# Reading a Designed Interface: A Minibinder on RaiA

The target is the ribosome-associated translation inhibitor RaiA from Bacteroidota.

Target sequence: MRIIIETPDFKASPSLKTFIESKVAKLEKLHKGIISAEITLEIDVKKTKEVIRCTLILNIPGKDEYVKASSSIFEDAILKAVEAAQRRLRIRKTQTLLDRKKGVKVKSR

Starting binder sequence: MREGERVLRSFPINEDGSIRAVLAEKDGEYRLYIVDGNVASGQPVPESKIEEGIEEYKEQAREYLRMKEAQ

This is the structural model for those sequences.
Amino acid sequence: MRIIIETPDFKASPSLKTFIESKVAKLEKLHKGIISAEITLEIDVKKTKEVIRCTLILNIPGKDEYVKASSSIFEDAILKAVEAAQRRLRIRKTQTLLDRKKGVKVKSR
Amino acid sequence: MREGERVLRSFPINEDGSIRAVLAEKDGEYRLYIVDGNVASGQPVPESKIEEGIEEYKEQAREYLRMKEAQ
């Protein structure tokens, strides 16, 4: 699985990159077919407070998964996005198992 | 690299070349990355700042390497 980290508004520290890699790598354990994980961290600096937005895109054959999360803290926004992606992957896995048990397959390509 | 992104320049940082500074392009947009194996981390760079950005990313990649070796 390739991991792409985008930080358009700042330069990510080595420790932040290591944190992202460690959390995102866990997603491959839930789905072996993930081609790439693309994480974008953006800072929304407005009048009141910084809001960190984390967008995570999993490139998977058939259908990509997209999740977004936000927090005032980088690590928390990343964890929330990863947790949302884990839920998406678990649902996807359950649906695949149910389709196999029914013996009904959508027509092949 | 992102889907459809192409490498224009690549600069090895360590002896085996596993850590690199990379200039990439997609649809006329330029980005600089530090690449470590299957992980790429980077930002957009304006065309007018590419050469300056390359030197900045080479130095950042060297610092990244120093931090990894200290662990």

Structures and outcomes alike are computed, not measured: each change in binding reflects how a structure prediction model rates the interface of that variant.

## The N38 loop and the pairing strand

The first candidate combines R2→N with N38→I. In the starting design, which serves as the first reference, the binder's R2 sits in a loop against the target's E38. The binder's N38, in another loop, hydrogen-bonds through its side chain to the backbone of the target's M1, and backbone to backbone with I3. The paired change seems to hurt, and by a wide margin in the prediction. The model finds no reliable placement for the variant, so no new contacts can be read. One likely factor is lost polarity, since isoleucine cannot replace the hydrogen bond made by asparagine's side chain.

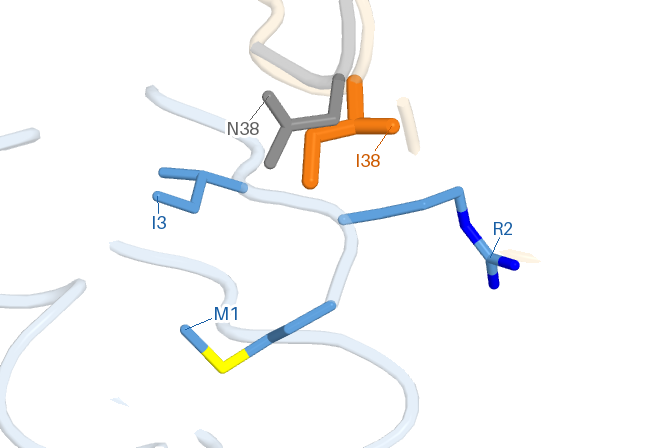
Close-up of N38→I laid onto the earlier pose, with the old side chain gray, the new one orange and the target's M1, R2 and I3 blue. These views use one predicted model apiece and draw its polar contacts as dashes; a bond that most other predictions lack is treated as absent in the text.

The next candidate makes S41→I and Q60→L. S41, on the binder's fourth strand, rests against the target's K17; Q60, on the helix, lies against K11. Against the reference, this variant is predicted to tie on affinity, so the reference keeps S41 and Q60. I41 now touches I5 as well as K17, L60 stays on K11, and the binder's D36 gains a salt bridge with K17. In exchange, Y33 loses its hydrogen bond to E6 and V39 its contact with E21. The gains and losses may roughly cancel.

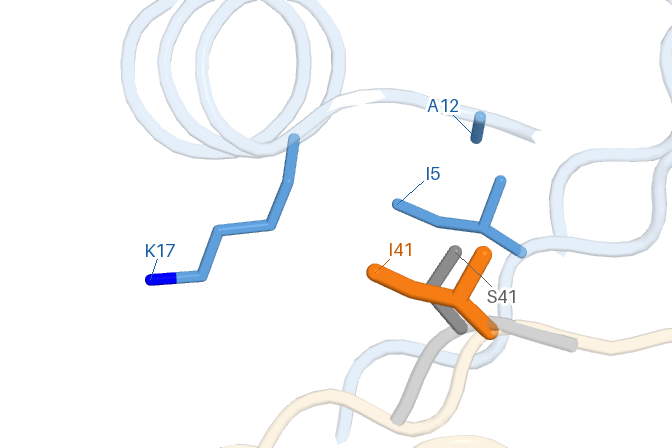
Close-up of S41→I, with the target's I5, A12 and K17.

Y33→W and G42→P come next. Y33, on the third strand, hydrogen-bonds to the target's E6 and lies against it; G42, on the fourth, pairs backbone to backbone with I5 and T7. Affinity of the binder for the target, with the reference as the standard, is predicted to fall steeply. The modelled complex is too uncertain to show what W33 or P42 would touch. Placing a side chain where glycine has none may crowd the strand pairing, though the tryptophan could share the blame.

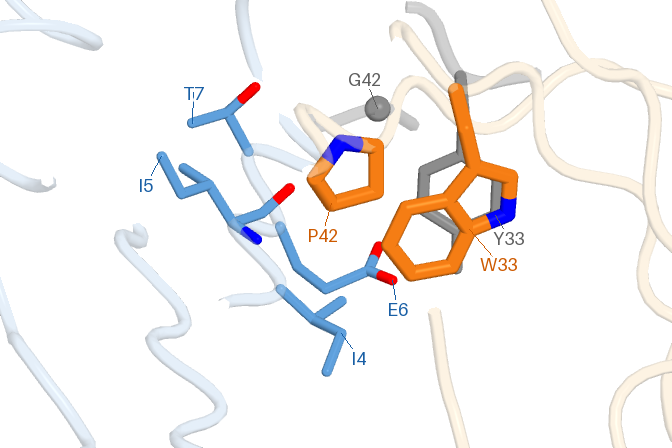
Close-up of G42→P and Y33→W laid onto the earlier pose, with the target's I4, I5, E6 and T7.

## The helix beside P14

This candidate trims two helix residues, Y64→V and M67→A. Both old side chains lie against the target's P14. If tested, it should come out ahead of the reference, according to the prediction, and V64 and A67 are carried forward. Neither new residue keeps a lasting contact with the target, while the backbone of the binder's E3 gains a hydrogen bond to the target's E38. The contacts do not clearly explain the gain, and the two changes cannot be separated.

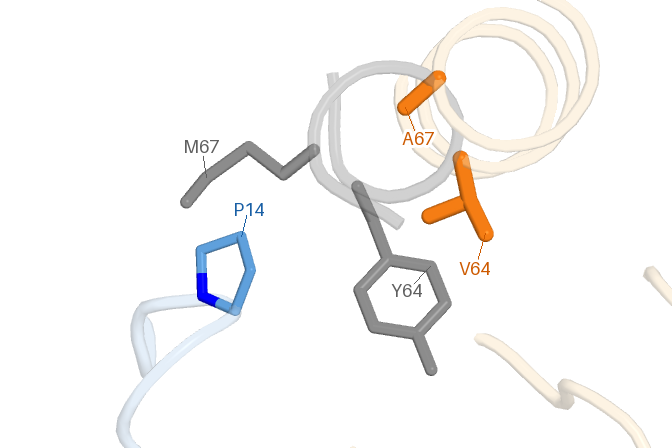
Close-up of Y64→V and M67→A, with the target's P14.

E3→P is now tried together with A67→M. In the reference, the loop residue E3 hydrogen-bonds through its backbone to the target's E38, lies against N59, and sits near D64, which has the same charge. A67 has no lasting contact. The change seems to hurt, by a plain margin in the prediction, so E3 and A67 remain. P3 still meets N59 but loses the bond to E38; M67 only grazes P14, and Y33 gains contact with E6. The missing hydrogen bond may contribute, but the restored methionine is not ruled out.

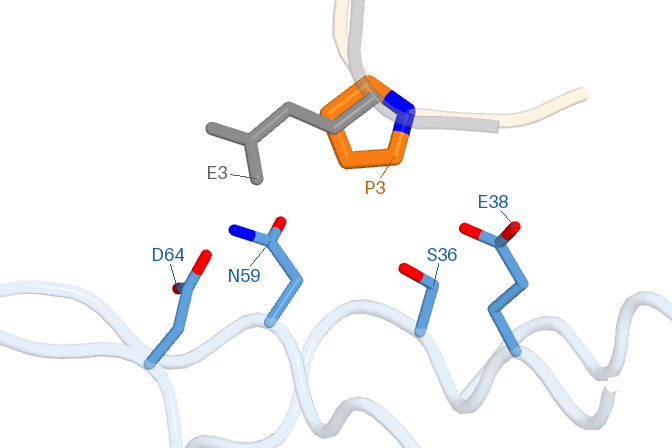
Close-up of E3→P, with the target's S36, E38, N59 and D64.

## The strand core and its charged edge

Here R31→W joins V39→Y. R31, on the third strand, forms a salt bridge with the target's E6, and V39, on the fourth, nestles against I3 and E21. Against the reference, the variant loses heavily on predicted affinity. The model cannot place it with confidence. Tryptophan is uncharged and cannot answer E6 as arginine does, which may account for part of the loss; the share due to Y39 is unknown.

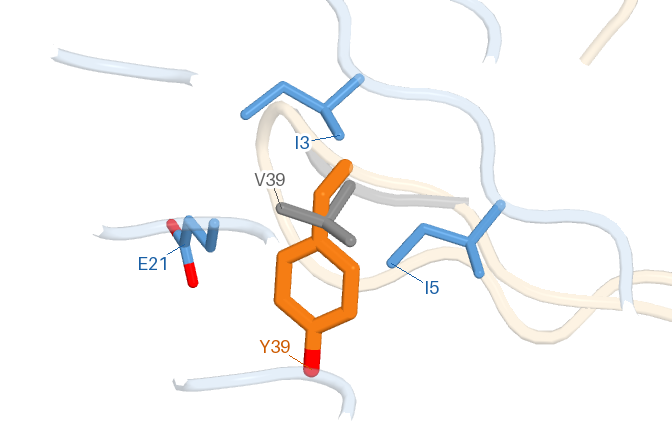
Close-up of V39→Y laid onto the earlier pose, with the target's I3, I5 and E21.

Two neighbours change next, N38→D and V39→I. N38 holds the backbones of M1 and I3, and V39 covers I3 and E21. With the reference as the standard, predicted affinity drops by a large amount. The pose shifts: D38 keeps its backbone pairing with I3 but gives up M1, while I39 keeps E21 but leaves I3. Aspartate's negative charge may serve this spot less well than a neutral amide, though the isoleucine changed at the same time.

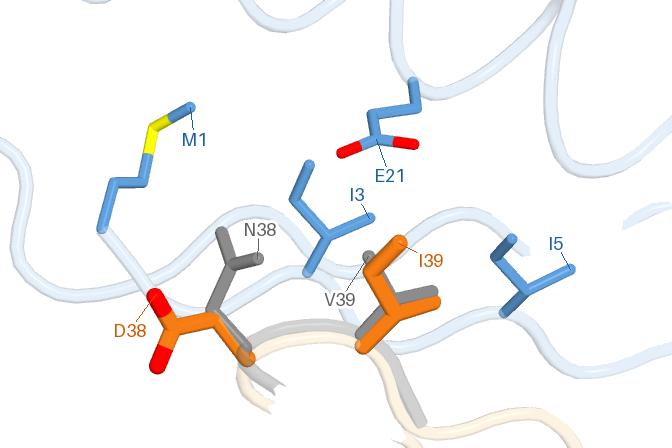
Close-up of V39→I and N38→D, with the target's M1, I3, I5 and E21.

A40→G and E63→V follow. A40, in the middle of the fourth strand, pairs backbone to backbone with the target's I3 and I5; E63, on the helix, has no steady contact with the target. If tested, this candidate should finish far behind the reference, on the model's estimate. No dependable pose emerges. Glycine is more flexible than alanine and may hold the strand less firmly, but the pairing of changes leaves that open.

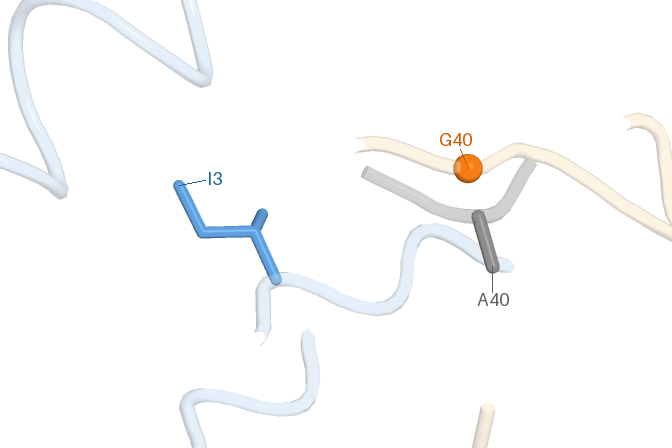
Close-up of A40→G laid onto the earlier pose, with the target's I3.

In the next candidate, E3→L is paired with R31→H. E3 offers its backbone bond to the target's E38 and its contact with N59, and R31 its salt bridge to E6. The change seems to hurt badly, as predicted by the model, which again leaves the binder without a trustworthy position. Histidine usually carries less positive charge than arginine, so a weaker attraction to E6 is a plausible part of the cause.

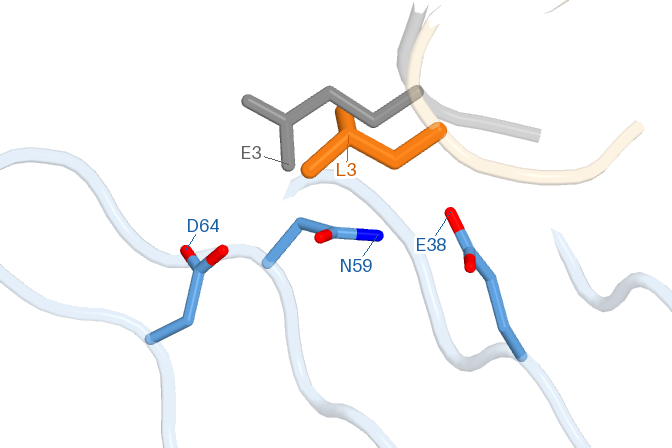
Close-up of E3→L laid onto the earlier pose, with the target's E38, N59 and D64.

## The loops and the strand's far end

R2→F and N38→S are combined here. In the reference, the binder's R2 forms salt bridges with the target's E6 and E38 and also touches I4, while N38 keeps its hold on M1 and I3. Against the reference, the variant is predicted to lose on affinity, by a plain margin. It adopts a different pose, with F2 against K68 and S38 hydrogen-bonding to S70 and K80. Phenylalanine has no charge to offer the two glutamates, which may help explain why the original position is abandoned.

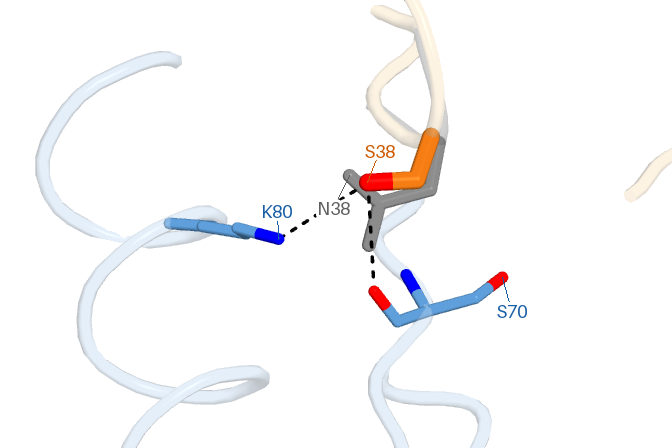
Close-up of N38→S, with the old binder laid onto the new pose and the target's S70 and K80.

N38→E is then paired with Q43→L. N38's contacts are unchanged, and Q43, on the fourth strand, hydrogen-bonds through its side chain to the backbones of the target's T7 and F10. Predicted affinity, measured against the reference, decreases greatly. The model offers no firm arrangement to inspect. Leucine cannot form the side-chain hydrogen bonds that glutamine makes, a likely cost, although E38 may add its own.

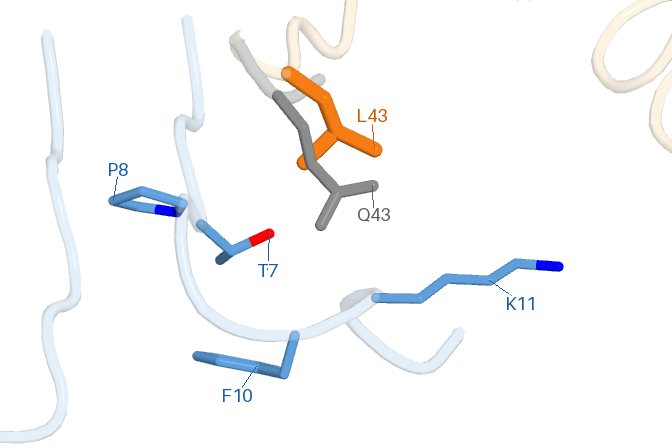
Close-up of Q43→L laid onto the earlier pose, with the target's T7, P8, F10 and K11.

E3→Y and G42→D make the following candidate. E3 bonds to E38 through its backbone and rests on N59; G42 pairs with the backbones of I5 and T7. If tested, it should land far behind the reference, by the model's reckoning. The predicted complex is unsettled. Aspartate, like any residue larger than glycine, brings bulk to a close backbone pairing, which may matter here, with Y3 as a possible second cause.

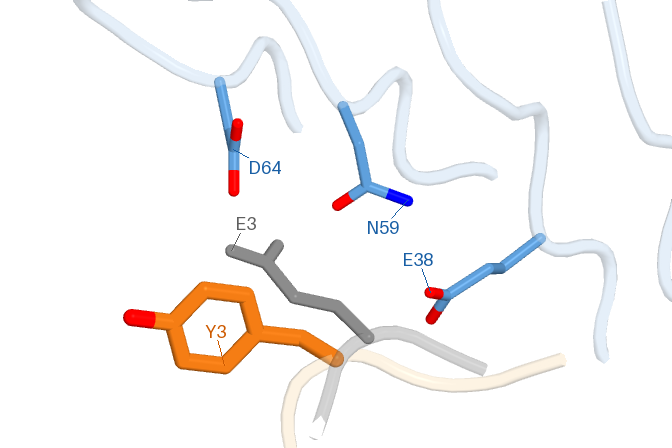
Close-up of E3→Y laid onto the earlier pose, with the target's E38, N59 and D64.

## Between strand and helix

S41→D and Q60→Y are changed together. S41 rests on the target's K17 and Q60 on K11. The change seems to do severe harm in the prediction, and the model gives no secure view of either new side chain. A negative charge near K17 might be expected to help, so the old contacts do not explain this result.

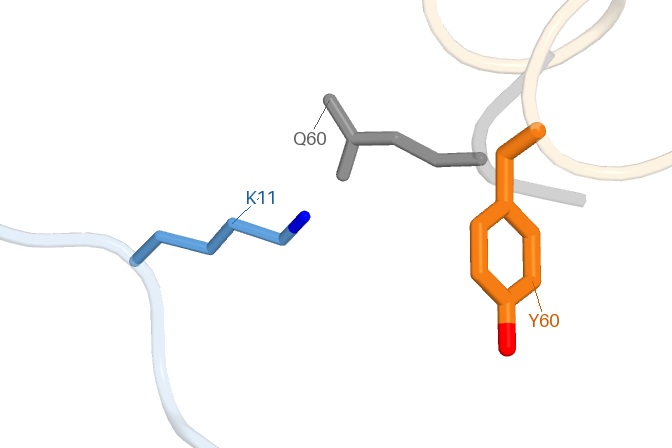
Close-up of Q60→Y laid onto the earlier pose, with the target's K11.

M1→W is joined by P44→F. The binder's M1 lightly touches the target's R2 and I4, and P44, at the end of the fourth strand, sits against E6 and P8. Against the reference, the variant is predicted to lose on affinity, plainly but not drastically. W1 keeps the same light touches, F44 loses P8 and only skims E6, and the binder's E3 gains a salt bridge with the target's R2. The larger phenylalanine may fit less well beside P8, though W1 cannot be excluded.

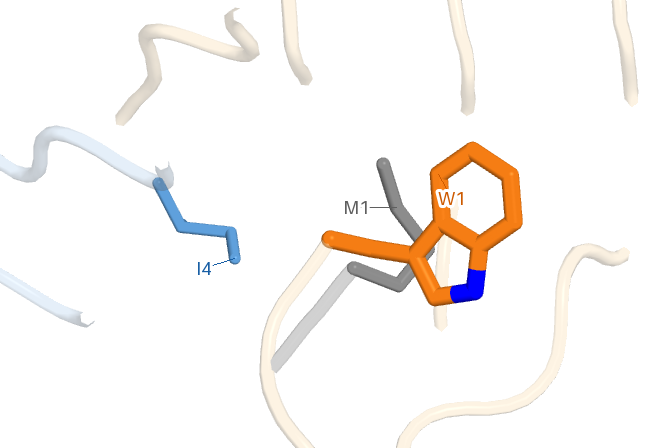
Close-up of M1→W, with the target's I4.

N38→Y and A40→K alter the pairing region again. N38 binds the backbones of M1 and I3, and A40 those of I3 and I5. Relative to the reference, affinity is predicted to decline steeply. With no credible pose, the new contacts stay unknown. Both replacements are much larger than the originals, and size may be a problem in this closely paired stretch.

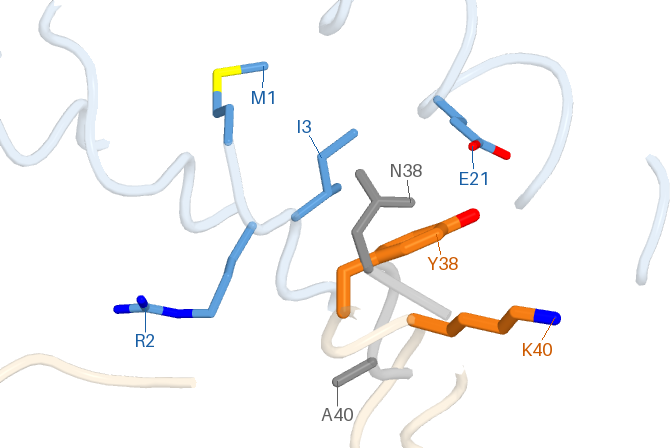
Close-up of N38→Y and A40→K laid onto the earlier pose, with the target's M1, R2, I3 and E21.

S41→D returns, now with E63→S. S41 touches K17, and E63 has no steady partner. If tested, this candidate should trail the reference by a wide margin, the model suggests. Once more the binder has no clear position. S41→D is common to two strongly unfavourable pairs, which casts suspicion on it without isolating it, and its attraction to K17 gives no reason for the loss.

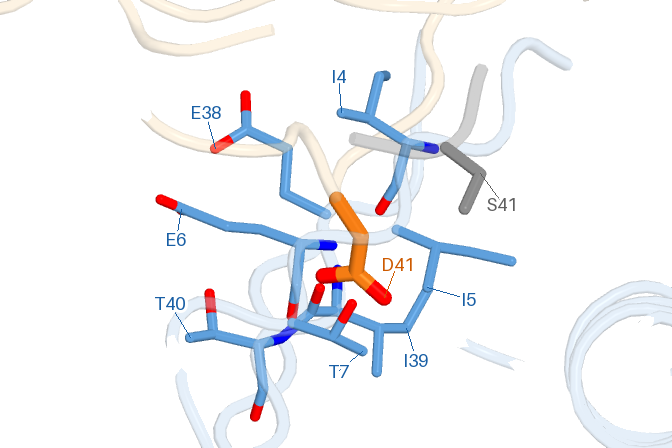
Close-up of S41→D laid onto the earlier pose, with the target's I4, I5, E6, T7, E38, I39 and T40.

## The K11 and K17 patch

S41→I and Q60→L appear again, this time with V64 and A67 already in place. S41 still lies on K17 and Q60 on K11. The change seems to help, by a plain margin in the prediction, and I41 and L60 enter the reference. I41 reaches I5, A12 and K17, L60 lightly touches K11 and A12, and D36 gains a salt bridge with K17. The binder's R2 and E3 both lose their contacts with E38. Added nonpolar contact around I5 and A12 probably contributes.

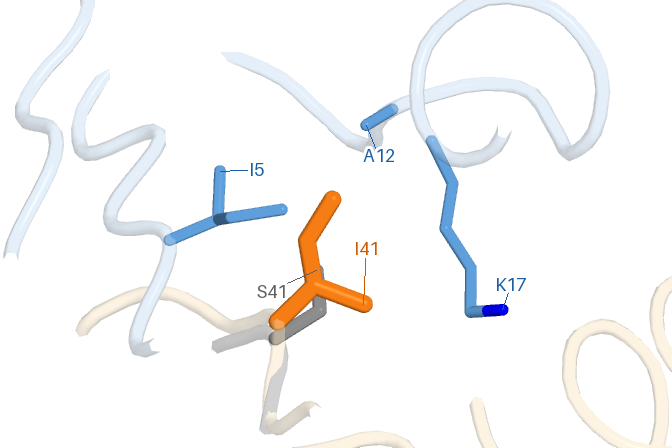
Close-up of S41→I, with the target's I5, A12 and K17.

Q43→K and L60→M are made on this updated reference. Q43 lightly touches the run from E6 to K11, and L60 grazes K11 and A12. Against the reference, the variant is predicted to lose on affinity, by a plain margin. K43 settles on P8 alone, M60 lies on K11, and Y57 lets go of K11. Lysine's positive charge near K11 may be unwelcome, but the methionine changed too.

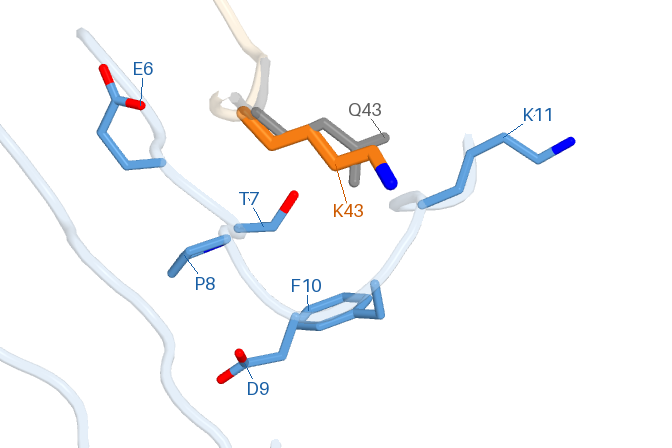
Close-up of Q43→K, with the target's E6, T7, P8, D9, F10 and K11.

## The assembled design

The best design overall is the reference carrying S41→I, Q60→L, Y64→V and M67→A. It is predicted to bind far better than the starting design.

Final binder sequence: MREGERVLRSFPINEDGSIRAVLAEKDGEYRLYIVDGNVAIGQPVPESKIEEGIEEYKELAREVLRAKEAQ

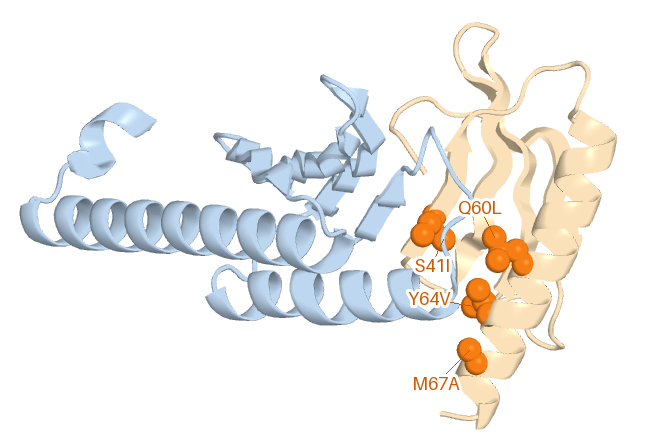
The whole final complex, with the target pale blue, the binder pale orange and the side chains that differ from the start shown as orange spheres.

## What this target wants from a binder

The predictions favor a fourth strand that pairs cleanly with the target's I3, I5 and T7. Position 42 is best left as glycine, and 40 as small alanine; every replacement tried there came in a strongly unfavourable pair. V39 belongs to the same picture, since both tyrosine and isoleucine fared badly in company. N38 should stay asparagine, whose side chain holds the backbone of M1: five different replacements all sat in losing pairs.

Around the strands, charge and polarity matter. Arginine at 31 suits E6, and arginine at 2 suits the acidic E6 and E38, so uncharged substitutes are poor bets. Glutamine at 43 looks better than leucine or lysine, though neither was tried alone.

Position 41 favors a nonpolar side chain that can reach I5 and A12 beside K17; aspartate is best avoided. Isoleucine there was tested only with leucine at 60, and the pair helped only after the helix had been trimmed to V64 and A67. Context therefore counts: a neutral change can become useful once its surroundings differ. On the helix, E56 should keep its salt bridge with K11, and small side chains at 64 and 67 are favored over larger ones, for reasons the contacts leave open.